Client: My target is a site-specific integrase from Actinomycetes: MDLFFVSRARVQDRPELYGGVGEEAVRRLDFRALPDRLPVIVDSVMRPVEPACTWFRHLAYMGRDPEDTLRHYAYIVLRLMEFLIERGRELVTATESDLVAYRRSRTELQDKPVGGSAWDREASVINTLFDWLVGQQFRRVSPLRMVGTRIKRCMALWVK

The starting minibinder is: MDELEKYLSKFGASNSKIIKKIKKLVEELEKAIRENKDNEIIMWLILSIDFLKDKLEKKYEEEK

Backbone model:
């Protein structure tokens, strides 16, 4: 999978680089739905990876900054999805066991383990993603177990 | 004359796989426009082509 960022300038400046229909094709774009630097994740056949790309558009619509916050979120989601693919999973099929394994891979097993506060931020982003997936009915339940009424910092940042 | 071919010709044979993919996606875009596909499909084809052009430019700059 690959991550890239929308460039309105590249798309609008040279429509002829999209073939003979480039002018018409570019006119059909709604750049209000594609803010500059919006993150896009694509698979090996150059298809957008959903539902992640819809989440990024939602966050941008809600006012998250593409240059800073969304860029950070996009790398977090990319790393998670690459890990899940190795386990034969997707965001909508990931289990609690898969996410616990991901925490261990990030904080213990990889060459440069992620520190505690950096992991807490990453896990919080991932918790928010799964809450959104449930709210949008991409899945029925979060793979992260609810602890008490406030989702108690979502499994104490994954059973620390 | 084909402006896409002029653009692609500046990148060497080491980029032939990316260039082929760009050309295939442009053909798909032309077909999608001809068939009046949804704007979302047009959007993703354009973005996929743009991603590969950016990747091609970055690879070319690194080889200098």
């Amino acid at each position: 999978m690959d991550l890239f960022f929308v460039s309105r300038a590249r798309v609008q400046d040279r429509p002829e680089l999209y073939g003979g229909v480039g002018e018409e094709a570019v006119r059909r774009l709604d750049f209000r739905a594609l803010p500059d630097r919006l993150p896009v994740i694509v698979d090996s056949v150059m298809r957008p990876v959903e539902p992640a790309c819809t989440w990024f558009r939602h966050l941008a619509y809600m006012g998250r900054d593409p240059e800073d916050t969304l860029r950070h979120y996009a790398y977090i989601v990319l790393r998670l999805m690459e890990f899940l693919i190795e386990r034969g999973r997707e965001l909508v099929t990931a289990t609690e066991s898969d996410l616990v394994a991901y925490r261990r891979s990030r904080t213990e097993l990889q060459d440069k383990p992620v520190g505690g506060s950096a992991w807490d931020r990453e896990a919080s982003v991932i918790n928010t993603l799964f809450d959104w997936l449930v709210g949008q009915q991409f899945r029925r339940v979060s793979p992260l177990r609810m602890v008490g009424t406030r989702i108690k910092r979502c499994m104490a940042l994954w059973v620390k | 004359m084909d402006e896409l071919e002029k653009y692609l010709s500046k990148f060497g044979a080491s980029n032939s796989k990316i260039i082929k993919k760009i050309k295939k996606l442009v053909e798909e875009l032309e077909k999608a426009i001809r068939e009046n596909k949804d704007n979302e499909i047009i959007m993703w084809l354009i973005l996929s082509i743009d991603f590969l052009k950016d990747k091609l430019e970055k690879k070319y700059e690194e080889e200098k």

Where does it sit?

Consultant: Its third helix lies across target Phe4, Val11, Tyr18, Leu34 and Met46, near Arg10. Its second meets target Val21 and Ala25, and its first touches target Leu17. Every structure and outcome here is computed, with no experiment behind it.

Client: Does L29P+I33L+D38E weaken binding?

Consultant: Yes, the prediction is far worse, with no reliable pose. Binder Leu29 and Ile33 normally rest against target Val21 and Ala25, and proline may distort their helix.

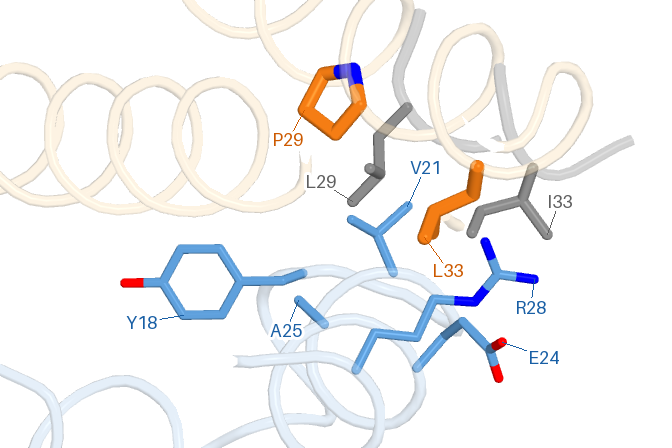
I33L and L29P near target Val21 and Ala25, with old side chains gray, new ones orange and target residues blue. These views use one predicted model apiece and draw its polar contacts as dashes; the discussion ignores those that don't recur across predictions.

Client: True or false: L29V+E30M+I42T+L52P changes binding very little.

Consultant: False; predicted binding deteriorates sharply, leaving no trustworthy pose. Methionine cannot replace binder Glu30's side-chain hydrogen bond to the target's Gly20 backbone, and proline may disrupt helix three.

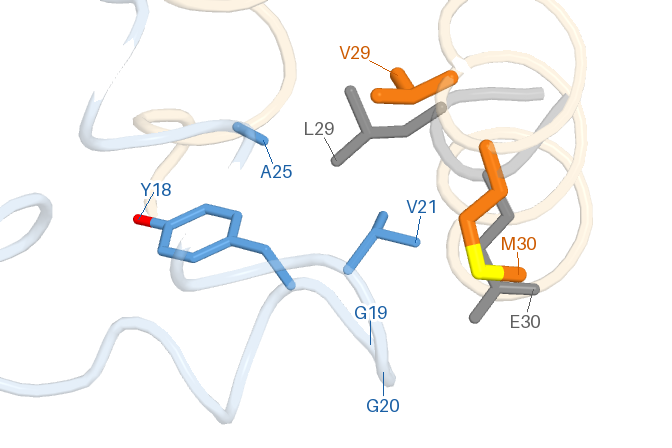
E30M and L29V, overlaid on the earlier pose, near target Gly20 and Val21.

Client: Does L4S+E30D+I46V+L47M improve binding, or is it a liability?

Consultant: It's a large predicted liability. The shorter binder Asp30 misses target Gly20, and Val46 loses target Ala25 and Val26. Binder Met47 reaches additional hydrophobic residues, apparently without compensating.

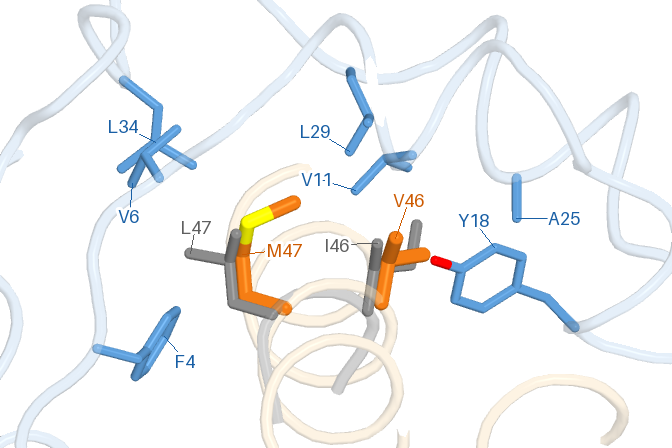
I46V and L47M near target Val11, Ala25 and Leu34.

Client: How would a binder carrying D50G+F51R+L52F+K53D fare?

Consultant: Likely far worse than the start. The pose shifts and the salt bridge to target Arg10 goes, though new ones form with target Asp2 and Arg14. Glycine may also loosen helix three.

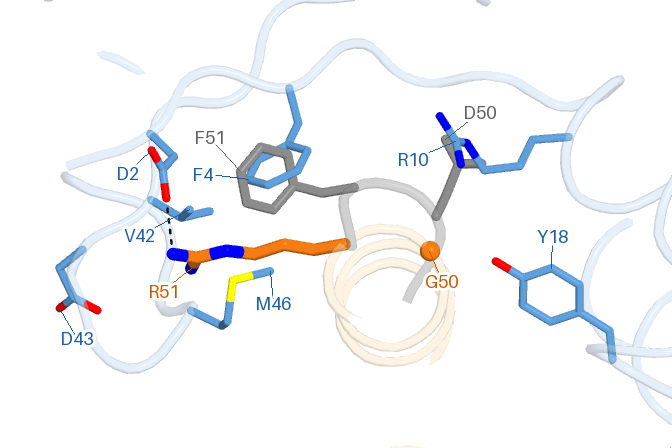
F51R and D50G near target Asp2, Phe4 and Arg10.

Client: True or false: D50N+D54N+K64Q would boost affinity.

Consultant: True, predicted affinity goes up, making this the current lead. Both binder aspartates give up salt bridges to target Arg10. Asn50 instead hydrogen-bonds to target Tyr18 and the backbone of Ser7 and Ala9, and Asn54 to Ala9's backbone. Amides can donate as well as accept hydrogen bonds, which may suit this stretch. Binder Gln64 makes no lasting contact.

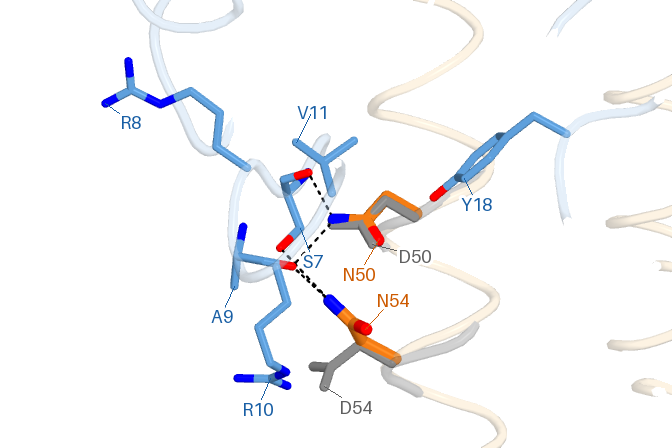
D50N and D54N near target Ser7, Ala9 and Tyr18, with the old binder overlaid on the new pose.

Client: Does E30L+I33V+M43R+S48Y weaken binding?

Consultant: Yes, it is predicted to. Binder Leu30 only grazes target Val21. Arg43 gains a backbone hydrogen bond but loses methionine's contacts with target Leu29 and Leu34, perhaps a poor trade.

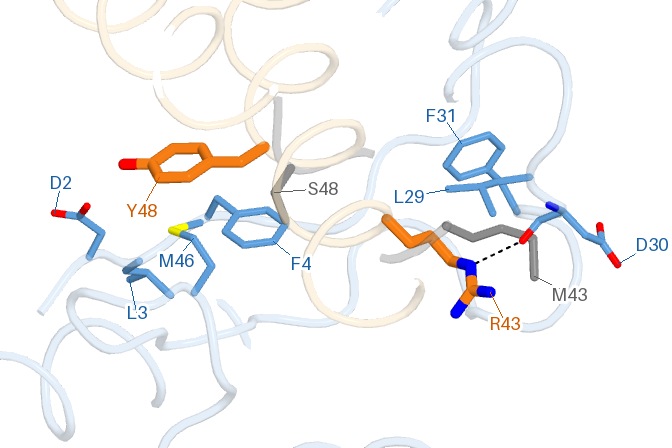
M43R and S48Y near target Phe4, Leu29 and Asp30.

Client: True or false: L25Y+N39Q+E40P+L47N barely alters binding.

Consultant: False; modelled binding deteriorates greatly, with no dependable pose. Binder Leu47 nestles among target Val6, Val11, Phe31 and Leu34, probably poor surroundings for asparagine. Proline also removes binder Glu40's salt bridge to target Arg57.

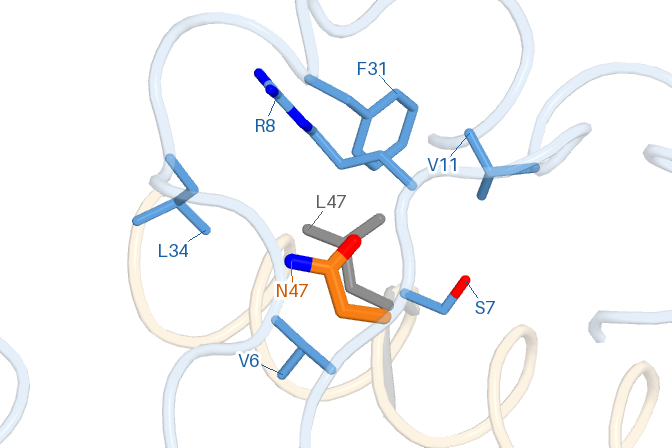
L47N, overlaid on the earlier pose, near target Val6, Phe31 and Leu34.

Client: Is I33V+W44K+F51S+K53Y an improvement or a liability?

Consultant: It improves predicted binding and becomes the current lead. Binder Lys44 keeps tryptophan's contact with target Pro48 and adds a salt bridge to Glu50, despite nearby Arg57. Binder Tyr53 lies against target Arg10 and Leu17, hydrogen-bonding to the latter's backbone, where lysine hardly reached. Binder Ser51 retains only target Phe4. The pose shifts too, so credit can't be assigned singly.

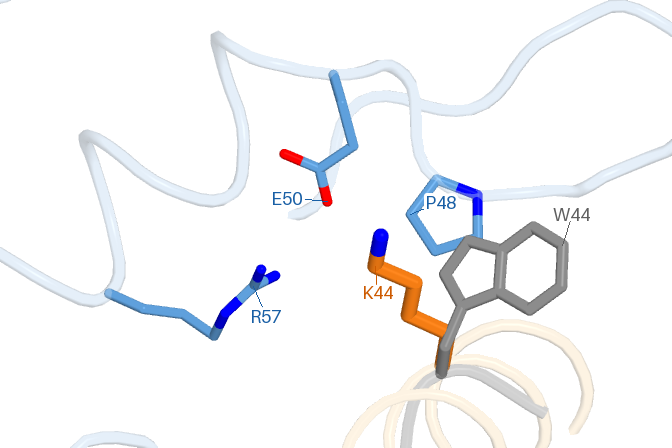
W44K near target Pro48, Glu50 and Arg57, with the old binder overlaid on the new pose.

Client: How would K37R+S51T+L52I+E57A fare against the current lead?

Consultant: Likely worse. Binder Thr51 adds contacts with target Val42 and Met46, but Ala57 forfeits the salt bridge to target Arg10, and binder Tyr53 loses that arginine too. Those losses may dominate.

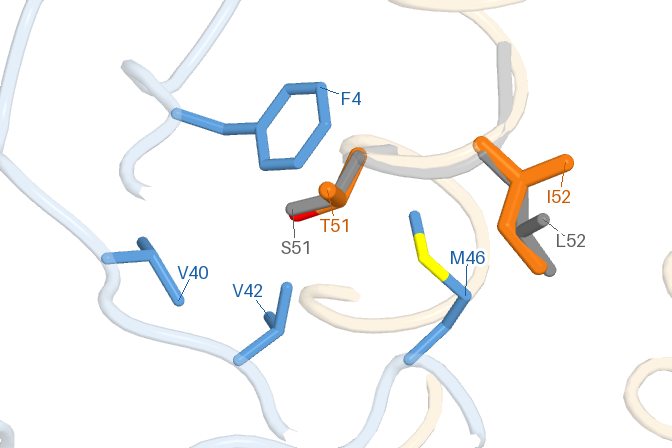
S51T and L52I near target Phe4, Val42 and Met46.

Client: True or false: E30D+L47R+L52G would raise affinity.

Consultant: False; predicted affinity plunges, and no convincing pose emerges. Arginine puts a charge where binder Leu47 meets target Leu34 and Val40, probably a mismatch, and glycine may destabilize the helix.

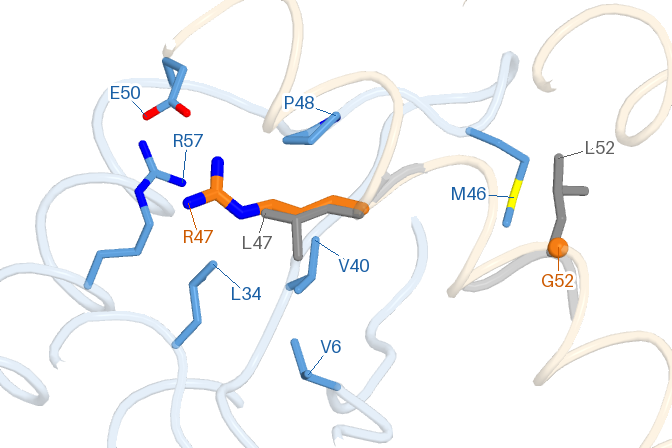
L47R and L52G, overlaid on the earlier pose, near target Leu34, Val40 and Met46.

Client: Does E3K+E28R+E30T+Y53E weaken binding?

Consultant: Yes, greatly, in the prediction. Binder Arg28 loses the salt bridge to target Arg47, and Thr30 the bond to target Gly20. Binder Glu53 pairs with target Arg14 but surrenders tyrosine's packing on Arg10 and Leu17.

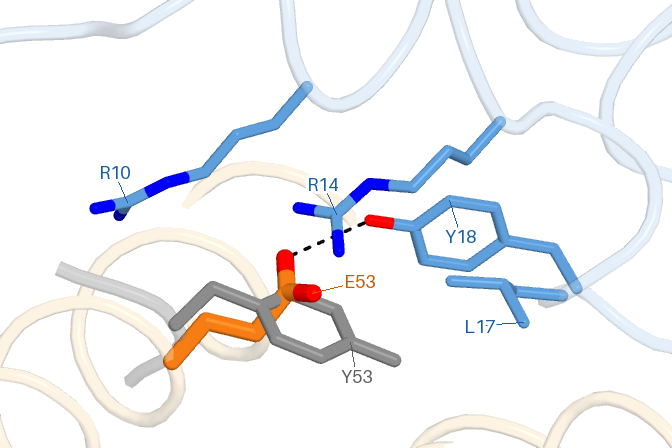
Y53E near target Arg10, Arg14 and Leu17.

Client: True or false: E30Y+V33A+S48Y+N50T changes binding very little.

Consultant: False; predicted binding deteriorates. Binder Ala33 withdraws from target Val21, while Tyr30, Tyr48 and Thr50 lose backbone hydrogen bonds to target Gly20, Met46 and Ser7, respectively. Tyr48's added packing apparently can't compensate.

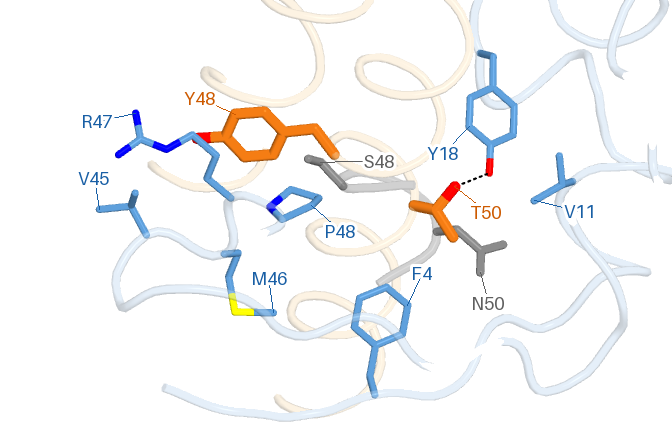
N50T and S48Y near target Tyr18, Met46 and Pro48.

Client: Does E30T+E40Q+L45F+K55F improve binding, or is it a liability?

Consultant: It's a severe predicted liability. Binder Thr30 again misses target Gly20, and Phe55 loses target Met46. These modest changes don't fully explain the drop.

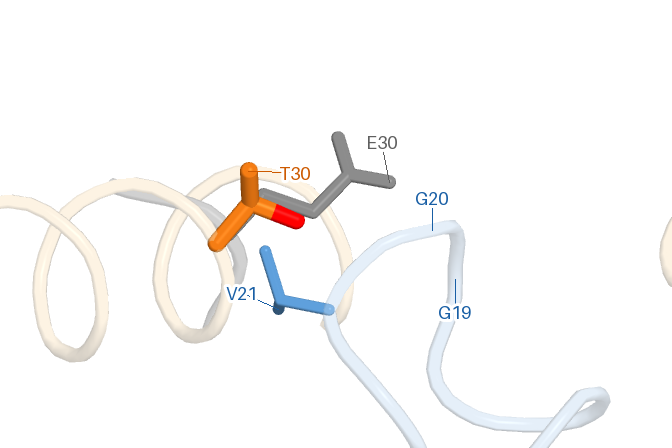
E30T near target Gly20 and Val21.

Client: Were the binder to carry K44E+I49F+K55R+E57K, how would it fare?

Consultant: Likely far worse, with no credible pose. The charge reversals would set binder Glu44 against target Glu50 and binder Lys57 against target Arg10, plausibly turning attraction into repulsion.

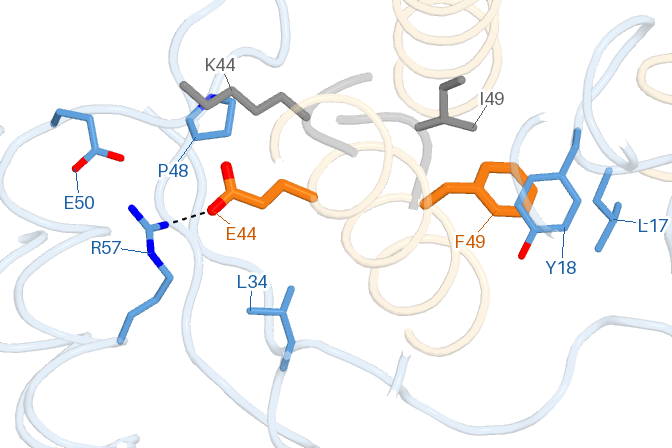
K44E and I49F near target Tyr18 and Glu50.

Client: True or false: E30P+I46A+S48I+Y53L would boost affinity.

Consultant: False; predicted affinity stays about level, and the current lead stands. Binder Ala46 sheds most of isoleucine's packing, and Pro30 loses the bond to target Gly20. But the pose shifts, and binder Ile48 finds target Phe4 and Val40, perhaps offsetting this. Even a helical proline can apparently be tolerated.

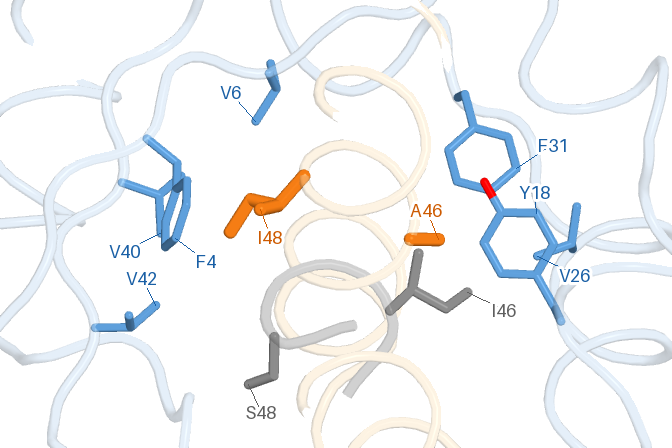
I46A and S48I near target Phe4, Tyr18 and Val40.

Client: Does E28Q+L29F+E40A+K55S weaken binding?

Consultant: Yes, the prediction is far worse, without a reliable pose. Binder Gln28 lacks the charge to pair with target Arg47, and Phe29 may fit poorly against target Tyr18 and Ala25.

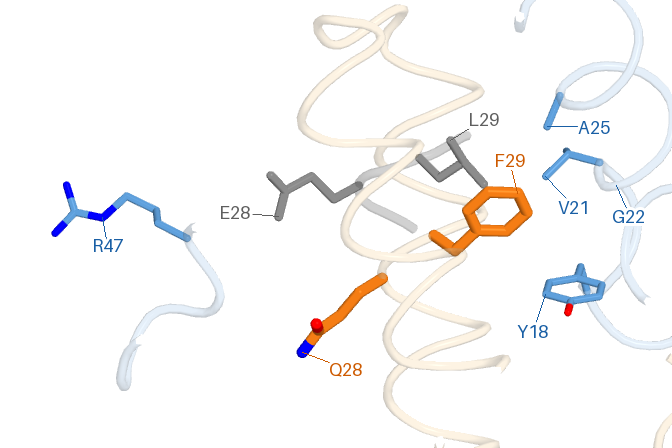
L29F and E28Q near target Tyr18, Ala25 and Arg47.

Client: True or false: E30Q+I46Y+K55R leaves binding much the same.

Consultant: False; computed binding deteriorates, although binder Arg55 pairs with target Asp2. Binder Tyr46 loses target Ala25 and Leu29, and binder Leu29 and Val33 also leave Ala25, suggesting the ring disturbs their packing.

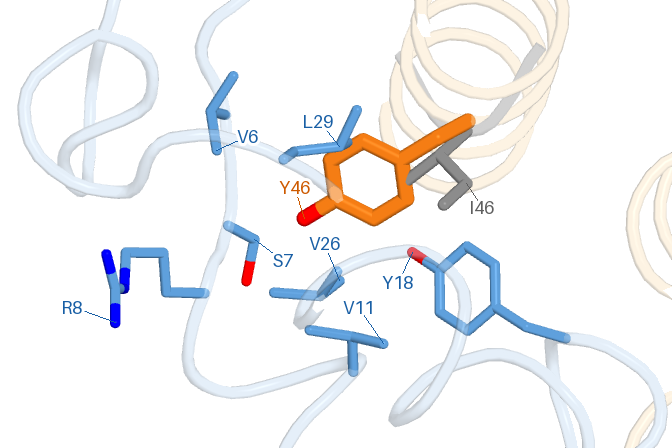
I46Y near target Val11, Tyr18 and Leu29.

Client: Does L4V+N36D+I42V+L52S improve binding, or is it a liability?

Consultant: It improves predicted binding and becomes the current lead. Binder Asp36 turns a hydrogen bond with target Arg28 into a salt bridge, a plausible contributor, though never tested alone. The smaller binder Val4 still touches target Leu17, and Val42 keeps target Ala25 and Arg28. Binder Ser52 merely brushes target Met46.

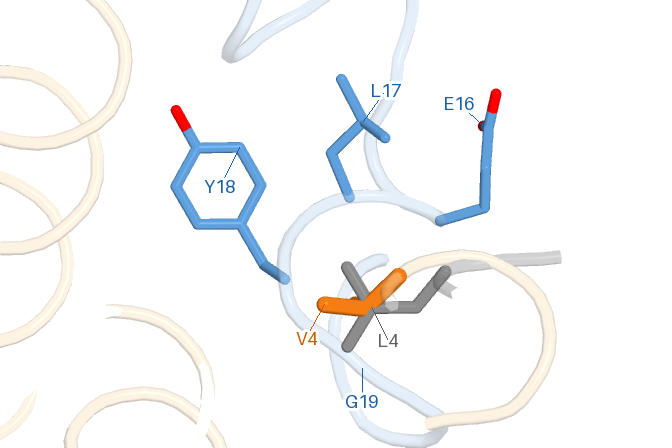
L4V near target Leu17 and Tyr18.

Client: Which candidate is best overall?

Consultant: That last one, predicted to bind far better than the start, with a confidently modelled interface. It combines D50N+D54N+K64Q, I33V+W44K+F51S+K53Y and L4V+N36D+I42V+L52S: MDEVEKYLSKFGASNSKIIKKIKKLVEELEKAVREDKDNEIVMKLILSINSSYNKLEKKYEEEQ

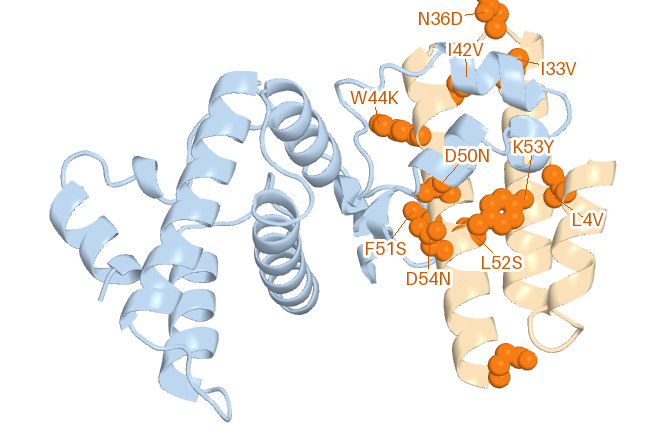
The final complex, with the target pale blue, the binder pale orange and mutated side chains as orange spheres.

Client: So what does this target want?

Consultant: The predictions favor a hydrophobic core on the binder: Leu29, Val33, Val42 and Ile46 over target Tyr18, Val21 and Ala25, and Leu47 against target Leu34 and Val40. Around it, they favor hydrogen bonds to the target backbone from binder Glu30, Ser48, Asn50, Tyr53 and Asn54, with small serines sufficing at 51 and 52. At the rim, they favor complementary charges: binder Glu28, Asp36, Glu57 and Lys44 facing target Arg47, Arg28, Arg10 and Glu50, respectively.

They disfavor reversing those charges, putting polar residues at binder position 47, and replacing binder Leu29 or Lys55. Since mutations always come in groups, each single-position preference remains an inference.